# Nanobody variants against a YdeI/OmpD-associated protein

The target is a Bacteroidota protein annotated as Bacteriocin-protection, YdeI or OmpD-Associated, possibly one domain of it.

Target sequence: MDYIVKNEKLVIQHIPGNGAWTYQLIIPNTKDIKGKWGELKVSGTIDDYEIKHKNLGPMKNSDKKMALNSDIRKSINKSGGDVVSVTLFLEKQNKINDTDEILECFRDAEVLEIFDKIDKSEQKLILMNIKKVATEDQKTEKILKAIVKLEKLKT

Starting nanobody, numbered sequentially along the chain: QVQLVESGGGLVQAGGSLRLSCAVSGRTFDILSTGWFRQAPGKEREFVATIIWIDDRTLYADSVKGRFTISRDTAKNMVFLQMNSLKIEDTALYYCAVREMGSGGRLSDPSSYDYWGQGTQVTVSS

Computed backbone of the complex, before any changes:
Amino acid sequence: MDYIVKNEKLVIQHIPGNGAWTYQLIIPNTKDIKGKWGELKVSGTIDDYEIKHKNLGPMKNSDKKMALNSDIRKSINKSGGDVVSVTLFLEKQNKINDTDEILECFRDAEVLEIFDKIDKSEQKLILMNIKKVATEDQKTEKILKAIVKLEKLKT
Amino acid sequence: QVQLVESGGGLVQAGGSLRLSCAVSGRTFDILSTGWFRQAPGKEREFVATIIWIDDRTLYADSVKGRFTISRDTAKNMVFLQMNSLKIEDTALYYCAVREMGSGGRLSDPSSYDYWGQGTQVTVSS
């Protein structure tokens, strides 16, 4: 089992106006971990809450980040500025070419519900633009842009 | 695939102590936590304590905090519940339970535990 952090005390970061990424953790010592978008899945625990199959979000030349959704924050009764005990390990990597993997990324970023509400032709265009690019870095860039676009539609 | 055997239950006077044991065997490499739950007659099964195998962190229900201690022997795959300052309301059937990785959610949720022992009776008398 490839632990990234084990019983590490981390502060919940609060970045106002960042949609589902408004609350996040910066995971230490992850700057150099290689992987494509959707391939860096982690599982473990945050305080008394088990997390599974969560994405590490990209950060250029810095440690990776993980979004803390409202279900997690409510369950542990903590928010921005609070300290949590974190244990995470990397899961086996998966390809991101699958539509289900893209939709899971949207679910983790809490934009899946709004994606389901937009016009079906736009849904197809978003998925096609992600799936047709040649490199995994391009796929990651397209997914992040789609998440930002979808987050703006929630307000 | 995982087998659990509880022991250590019995009759004890209020204010006394008992130590419950849970032997965990079988395919144990995917275990996230081992916990104790209890059920009094006519009541729902309730969380007592759990120990997370990855990092040995422990979690307790508020009703037992400070009186009960969960621990484990990693070499023998044994989990223990030391119960001190027992009260009449601690009387229940105590279950050892194992949660494998992958369920998600709160570690105190009995519905997320995959394997259960048969239970051991603890009776606290006045």

All structures here are models, and effects on binding are predicted by scoring them rather than measured.

## 1. L32K + I54N + G104P

This variant is predicted to impair binding relative to the starting design. Originally, L32 in CDR1 rests against target E50, I54 in CDR2 touches target Y3 and T87, and the backbone of G104 in CDR3 hydrogen-bonds to E50. The variant has no reliably modelled placement. Losing two hydrophobic side chains could contribute, as could proline's missing amide hydrogen, but the effects cannot be separated.

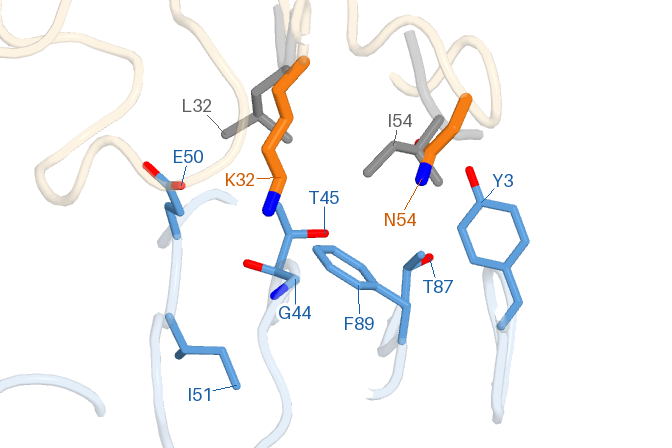
I54N and L32K laid onto the earlier pose near target Y3, E50 and T87, with old side chains gray, new ones orange and target residues blue. Here and below, any dashes link polar atoms that lie close in one sampled model; the text goes by what most predictions agree on, which may be fewer bonds.

## 2. I54M + P110E

The pair outperforms the starting design in silico and becomes the incumbent. M54 keeps the contacts with target Y3 and T87 and adds G44 and F89, although the backbone hydrogen bond from position 54 to target K6 disappears. Methionine's longer, flexible chain plausibly reaches further across this partly aromatic patch. CDR3 position 110 makes no consistent target contact before or after, but its contribution cannot be excluded.

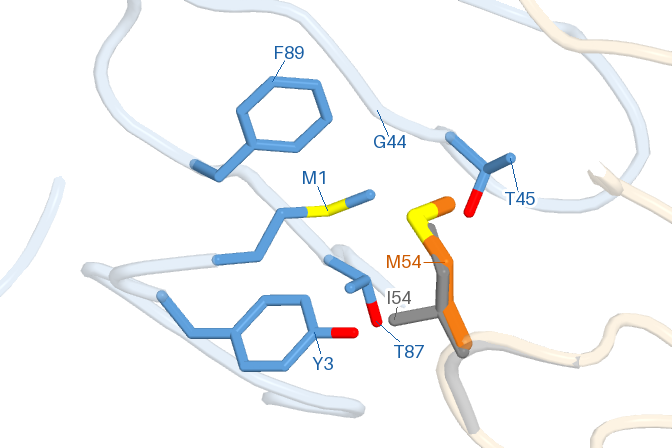
I54M with target Y3, G44, T87 and F89.

## 3. L59F + G104A

By the score, this variant is far inferior to the incumbent. L59 in CDR2 lies against target D48, and G104 hydrogen-bonds to target E50 through its backbone. With both enlarged, the model finds no convincing arrangement. Either the ring or the added methyl could crowd the interface. Both variants that replace G104 fare poorly, though neither isolates it.

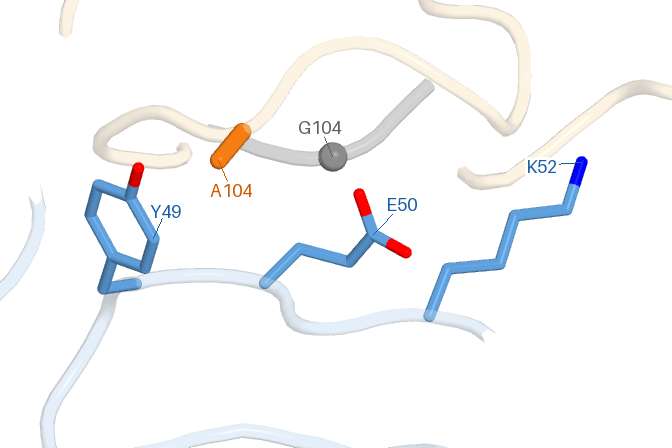
G104A beside target Y49, E50 and K52.

## 4. G105V

G105V is predicted to be strongly deleterious. In the incumbent, this CDR3 glycine pairs backbone to backbone with target E50, whereas the valine variant cannot be placed with confidence. Such pairing brings the two chains close together, and a side chain may obstruct the approach or disfavor the required backbone shape.

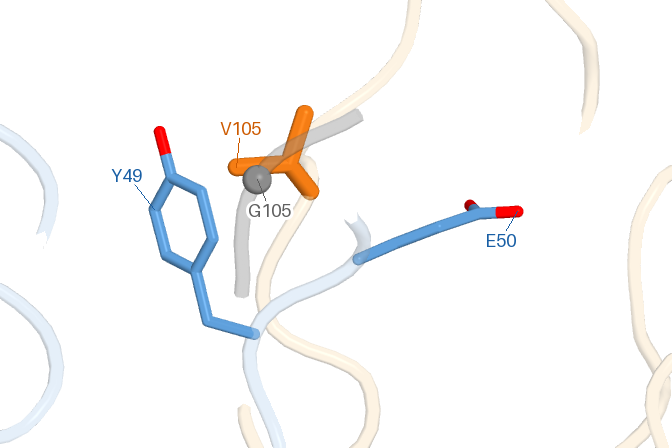
G105V next to target Y49 and E50.

## 5. D55E

Lengthening this CDR2 side chain is predicted to impair binding. D55 touches target K6 and hydrogen-bonds to T87 on a target strand, while the glutamate variant's binding mode is uncertain. Since the charge is unchanged, the likely issue is reach: one extra methylene may carry the carboxylate past its partner.

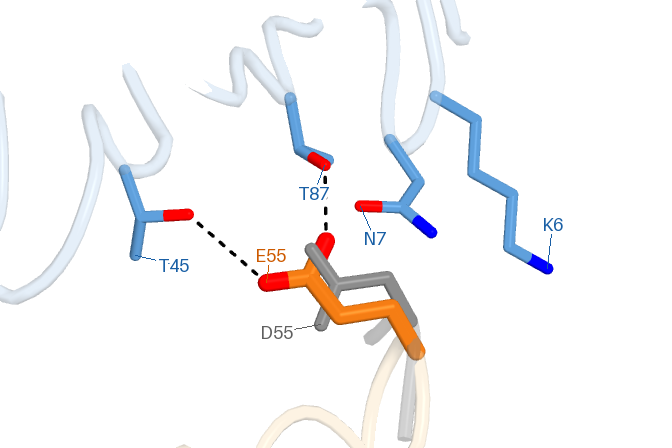
D55E with target K6, N7, T45 and T87.

## 6. G102Q

The glutamine variant underperforms the incumbent by a wide margin in silico. G102 in CDR3 uses its backbone to hydrogen-bond with target E50 and K52, and no dependable complex emerges once it is replaced. Glutamine can form hydrogen bonds of its own, but these apparently cannot make up for glycine's small size or conformational freedom.

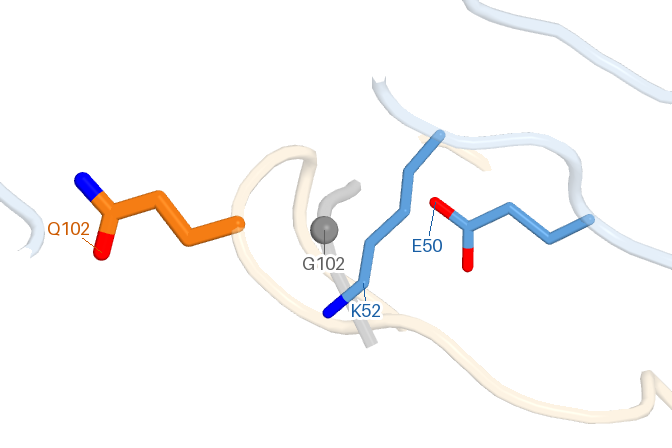
G102Q laid onto the earlier pose beside target E50 and K52.

## 7. G102Y

Tyrosine at the same position is predicted to impair binding severely. The model again cannot settle on a complex, leaving the backbone bonds to target E50 and K52 unsupported. That a flexible amide and an aromatic ring fare alike suggests a need for glycine itself, although smaller replacements are untested.

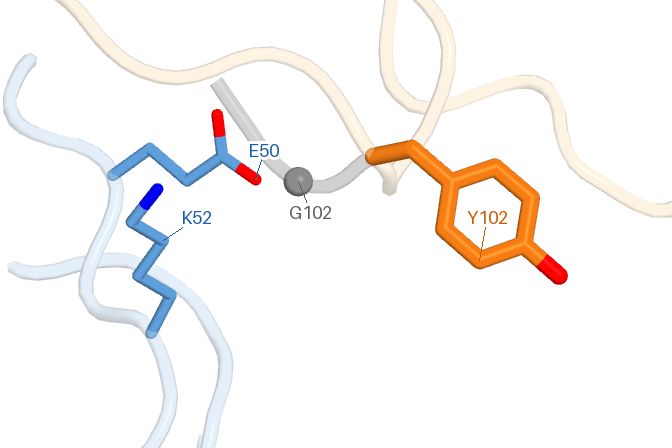
G102Y superimposed on the earlier pose, with target E50 and K52.

## 8. I52R + R57Y

These two CDR2 edits are markedly inferior by the score. I52 only grazes target T45 and D47, but R57 is well connected: it lies against target N7, D47 and S85 and hydrogen-bonds to T45 and the D47 backbone. The variant's placement is unresolved. Tyrosine probably cannot reproduce that network, and arginine may be too large for position 52. Either edit could be responsible.

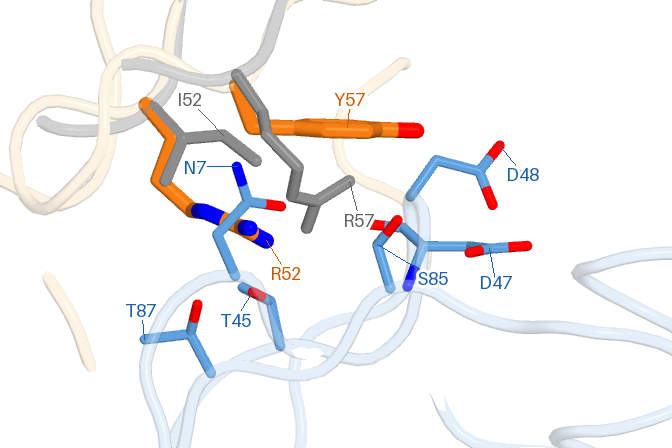
R57Y and I52R laid onto the earlier pose near target N7, T45, D47 and S85.

## 9. G105L

G105L underperforms heavily in silico. As with valine, a well-defined complex containing the backbone pairing to target E50 gives way to an uncertain one. Leucine branches further from the main chain than valine does, so branching at the first side-chain carbon is unlikely to be the whole problem. The position seems to need glycine's compactness or flexibility.

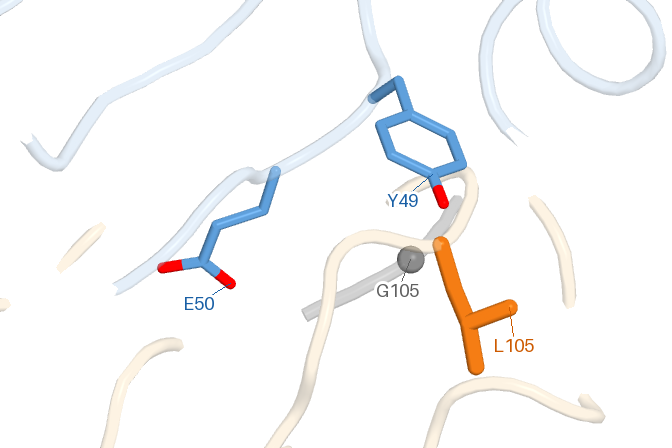
G105L beside target Y49 and E50.

## 10. D114N

This edit is predicted to be beneficial and is carried into the new incumbent. Neither aspartate nor asparagine at this CDR3 position touches the target consistently, so the contacts do not explain the gain. Removing a negative charge might affect the loop's conformation or its approach to an acidic surface, but that is conjecture.

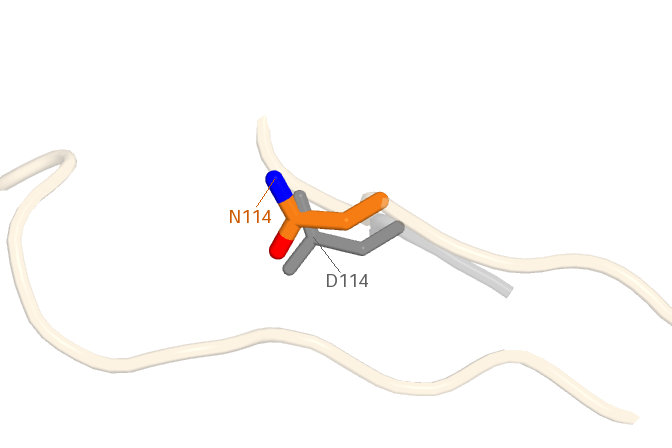
D114N, with no target residue close enough to be drawn.

## 11. R57D

Reversing this charge is predicted to be highly deleterious. R57 hydrogen-bonds to target T45 and the D47 backbone, whereas the aspartate variant yields no trustworthy placement. Aspartate is shorter, lacks arginine's hydrogen-bond donors and would bring a negative charge near target D47 and D48. Because the edit stands alone, it directly supports the importance of R57.

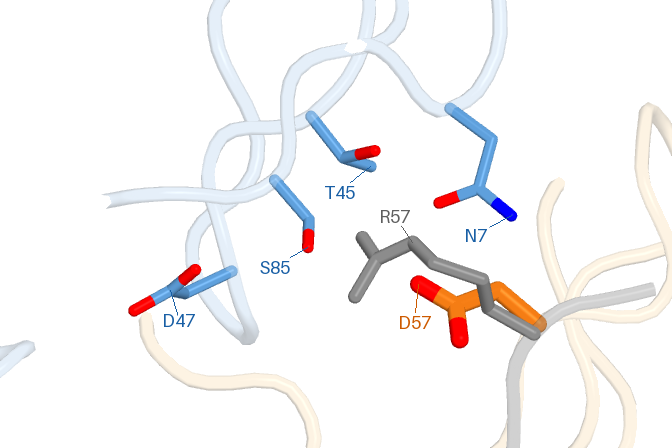
R57D laid onto the earlier pose, with target N7, T45, D47 and S85.

## 12. L107Y

The tyrosine variant is greatly inferior by the score. L107 in CDR3 rests against target D48 and also forms a main-chain hydrogen bond with it. With tyrosine, the model loses confidence in the interface. The larger, rigid ring may not fit while the two backbones stay close enough to pair.

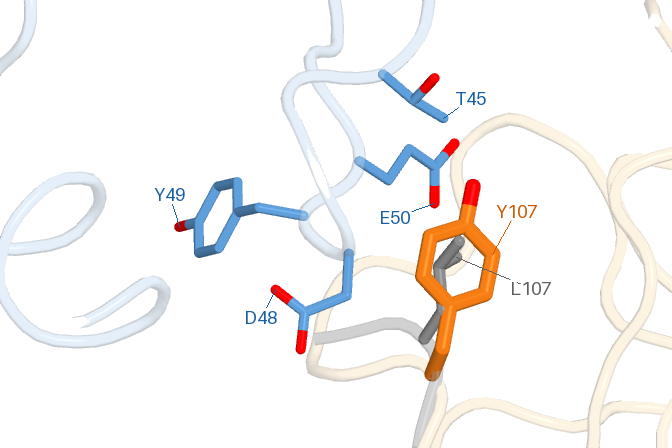
L107Y overlaid on the earlier pose near target T45, D48, Y49 and E50.

## 13. R106S

R106S is predicted to be about neutral, and the incumbent is retained. In the incumbent's model, this CDR3 arginine forms a salt bridge with target D48, touches S75 on a target helix and hydrogen-bonds to its backbone. Serine only brushes target D48, Y49 and S75. Giving up these interactions costs little, which suggests they are dispensable, perhaps because they are exposed to solvent.

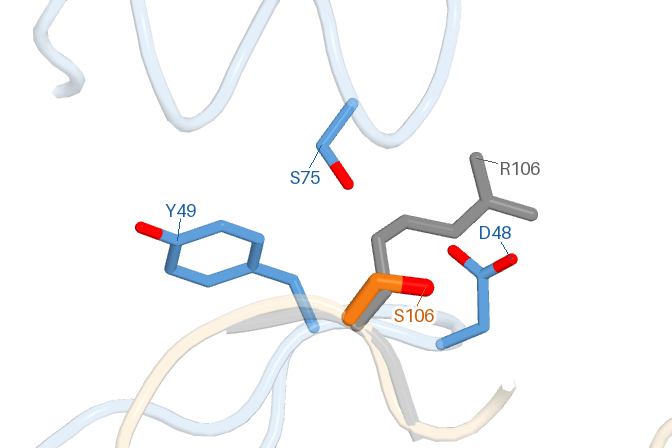
R106S with target D48, Y49 and S75.

## 14. I52N

Asparagine at position 52 is predicted to improve binding, and the variant becomes the incumbent. Where isoleucine simply leans against target T45, the similarly sized amide hydrogen-bonds to it, plausibly a better match for threonine's hydroxyl.

Neighboring contacts shift too. M54 gains contact with target T45, and D55 loses contact with target K6. R57 trades its hydrogen bonds to target T45 and D47 for one to S85 and sits near the like-charged target K9. The gain may reflect this whole rearrangement.

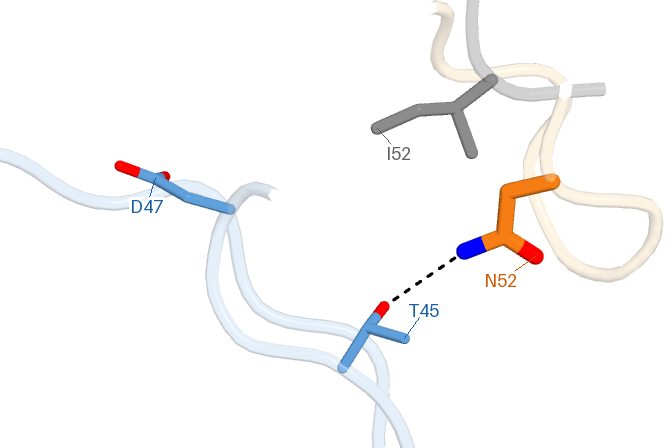
I52N beside target T45 and D47.

## 15. R57F + R106Y

The double aromatic variant falls far behind the incumbent in silico. Beforehand, R57 touches target N7 and hydrogen-bonds to S85, while R106 rests against target S75. Afterward, no credible arrangement is found. Phenylalanine would remove the like-charge encounter with target K9, but also the hydrogen bond. The R57D result makes position 57 the likelier cause, although tyrosine at 106 is not tested alone.

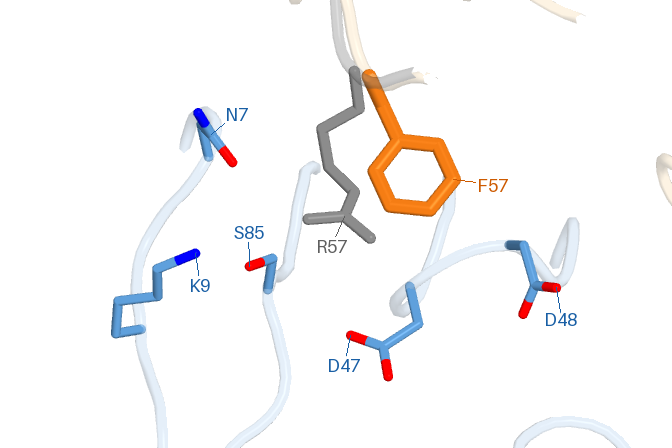
R57F laid onto the earlier pose among target N7, K9, D47, D48 and S85.

## 16. E100F + M101H + R106M

This CDR3 variant is superior by the score, and all three edits join the incumbent. E100 has no stable target contact, whereas F100 lightly touches target E50. H101 preserves methionine's contacts with target M1 and F89. M106 lies against target D48, Y49 and S75, where arginine in the preceding model touches only S75.

Elsewhere, the binder's S103 gains a backbone hydrogen bond to target E50, and R57 loses contact with target N7. Broader packing at 106 and removal of an acid near E50 are both plausible benefits, but no single edit can take the credit.

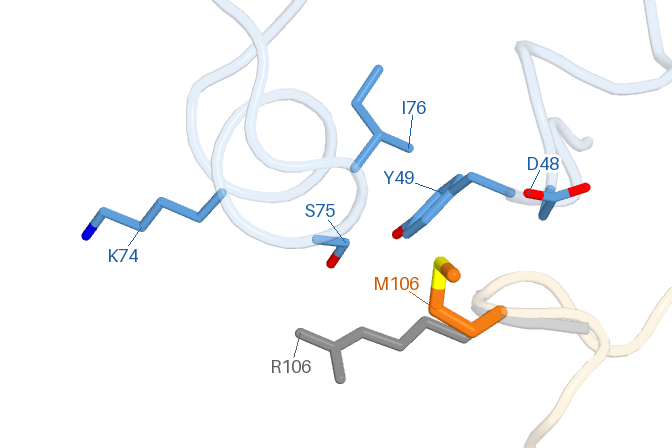
R106M with target D48, Y49, K74, S75 and I76.

## 17. M54L + R57S + L107I

Together, these edits are predicted to impair binding substantially. In the incumbent, M54 spans target Y3, G44, T45, T87 and F89. R57 now forms salt bridges with target D47 and D48 and hydrogen-bonds to S85, and L107 pairs with the D48 backbone. The variant cannot be docked reliably. Serine's lack of charge and reach is a likely cause, though the two changes in hydrophobic shape may also matter.

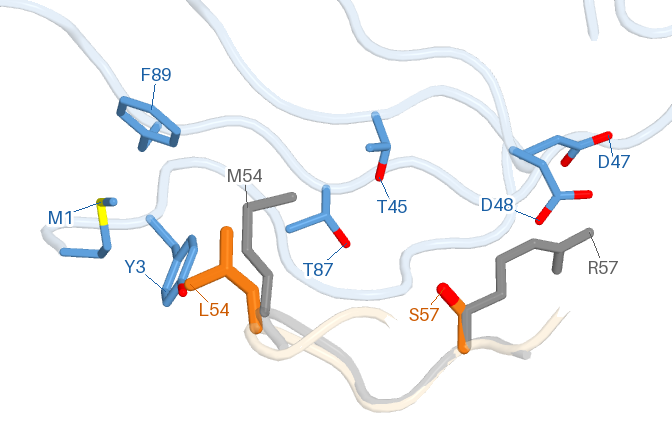
M54L and R57S laid onto the earlier pose near target Y3, D47, D48, T87 and F89.

## The resulting design and what the target favors

The best design is variant 16, which carries I52N + I54M + E100F + M101H + R106M + P110E + D114N. It is far superior to the starting nanobody by the score, and its interface is modelled with confidence.

Final sequence: QVQLVESGGGLVQAGGSLRLSCAVSGRTFDILSTGWFRQAPGKEREFVATINWMDDRTLYADSVKGRFTISRDTAKNMVFLQMNSLKIEDTALYYCAVRFHGSGGMLSDESSYNYWGQGTQVTVSS

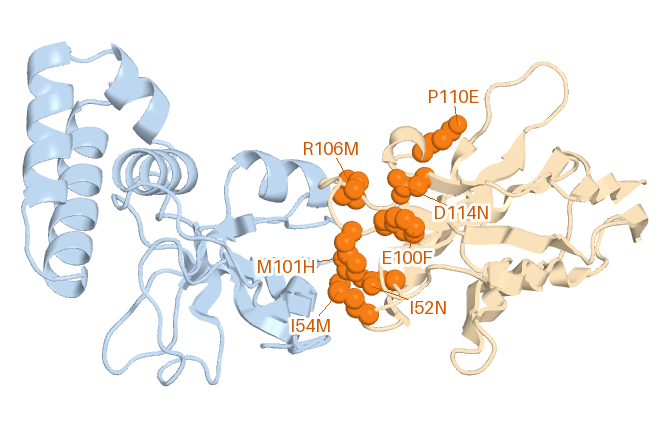
The whole final complex, with the target pale blue, the binder pale orange and side chains that differ from the start as orange spheres.

The predictions favor a CDR3 that grips the target's D48–K52 loop through its backbone. Binder residues 102–105 all hydrogen-bond to target E50, which also meets the binder's L32 and forms a salt bridge with its R99. Glycine is strongly preferred at 102 and 105, and probably at 104, while leucine suits 107 better than tyrosine. Position 106 is more permissive, accepting serine or, alongside other edits, methionine.

In CDR2, the predictions favor arginine at 57 facing the target's acidic D47 and D48, and short polar side chains for its threonines: N52 for T45 and D55 for T87. The target's M1, Y3 and F89 patch accommodates the binder's flexible M54 and the ring of H101, though neither edit is tested alone.

The changes to avoid, on these predictions, are adding side chains to the CDR3 glycines, replacing R57, lengthening D55 and putting a bulky ring at 107.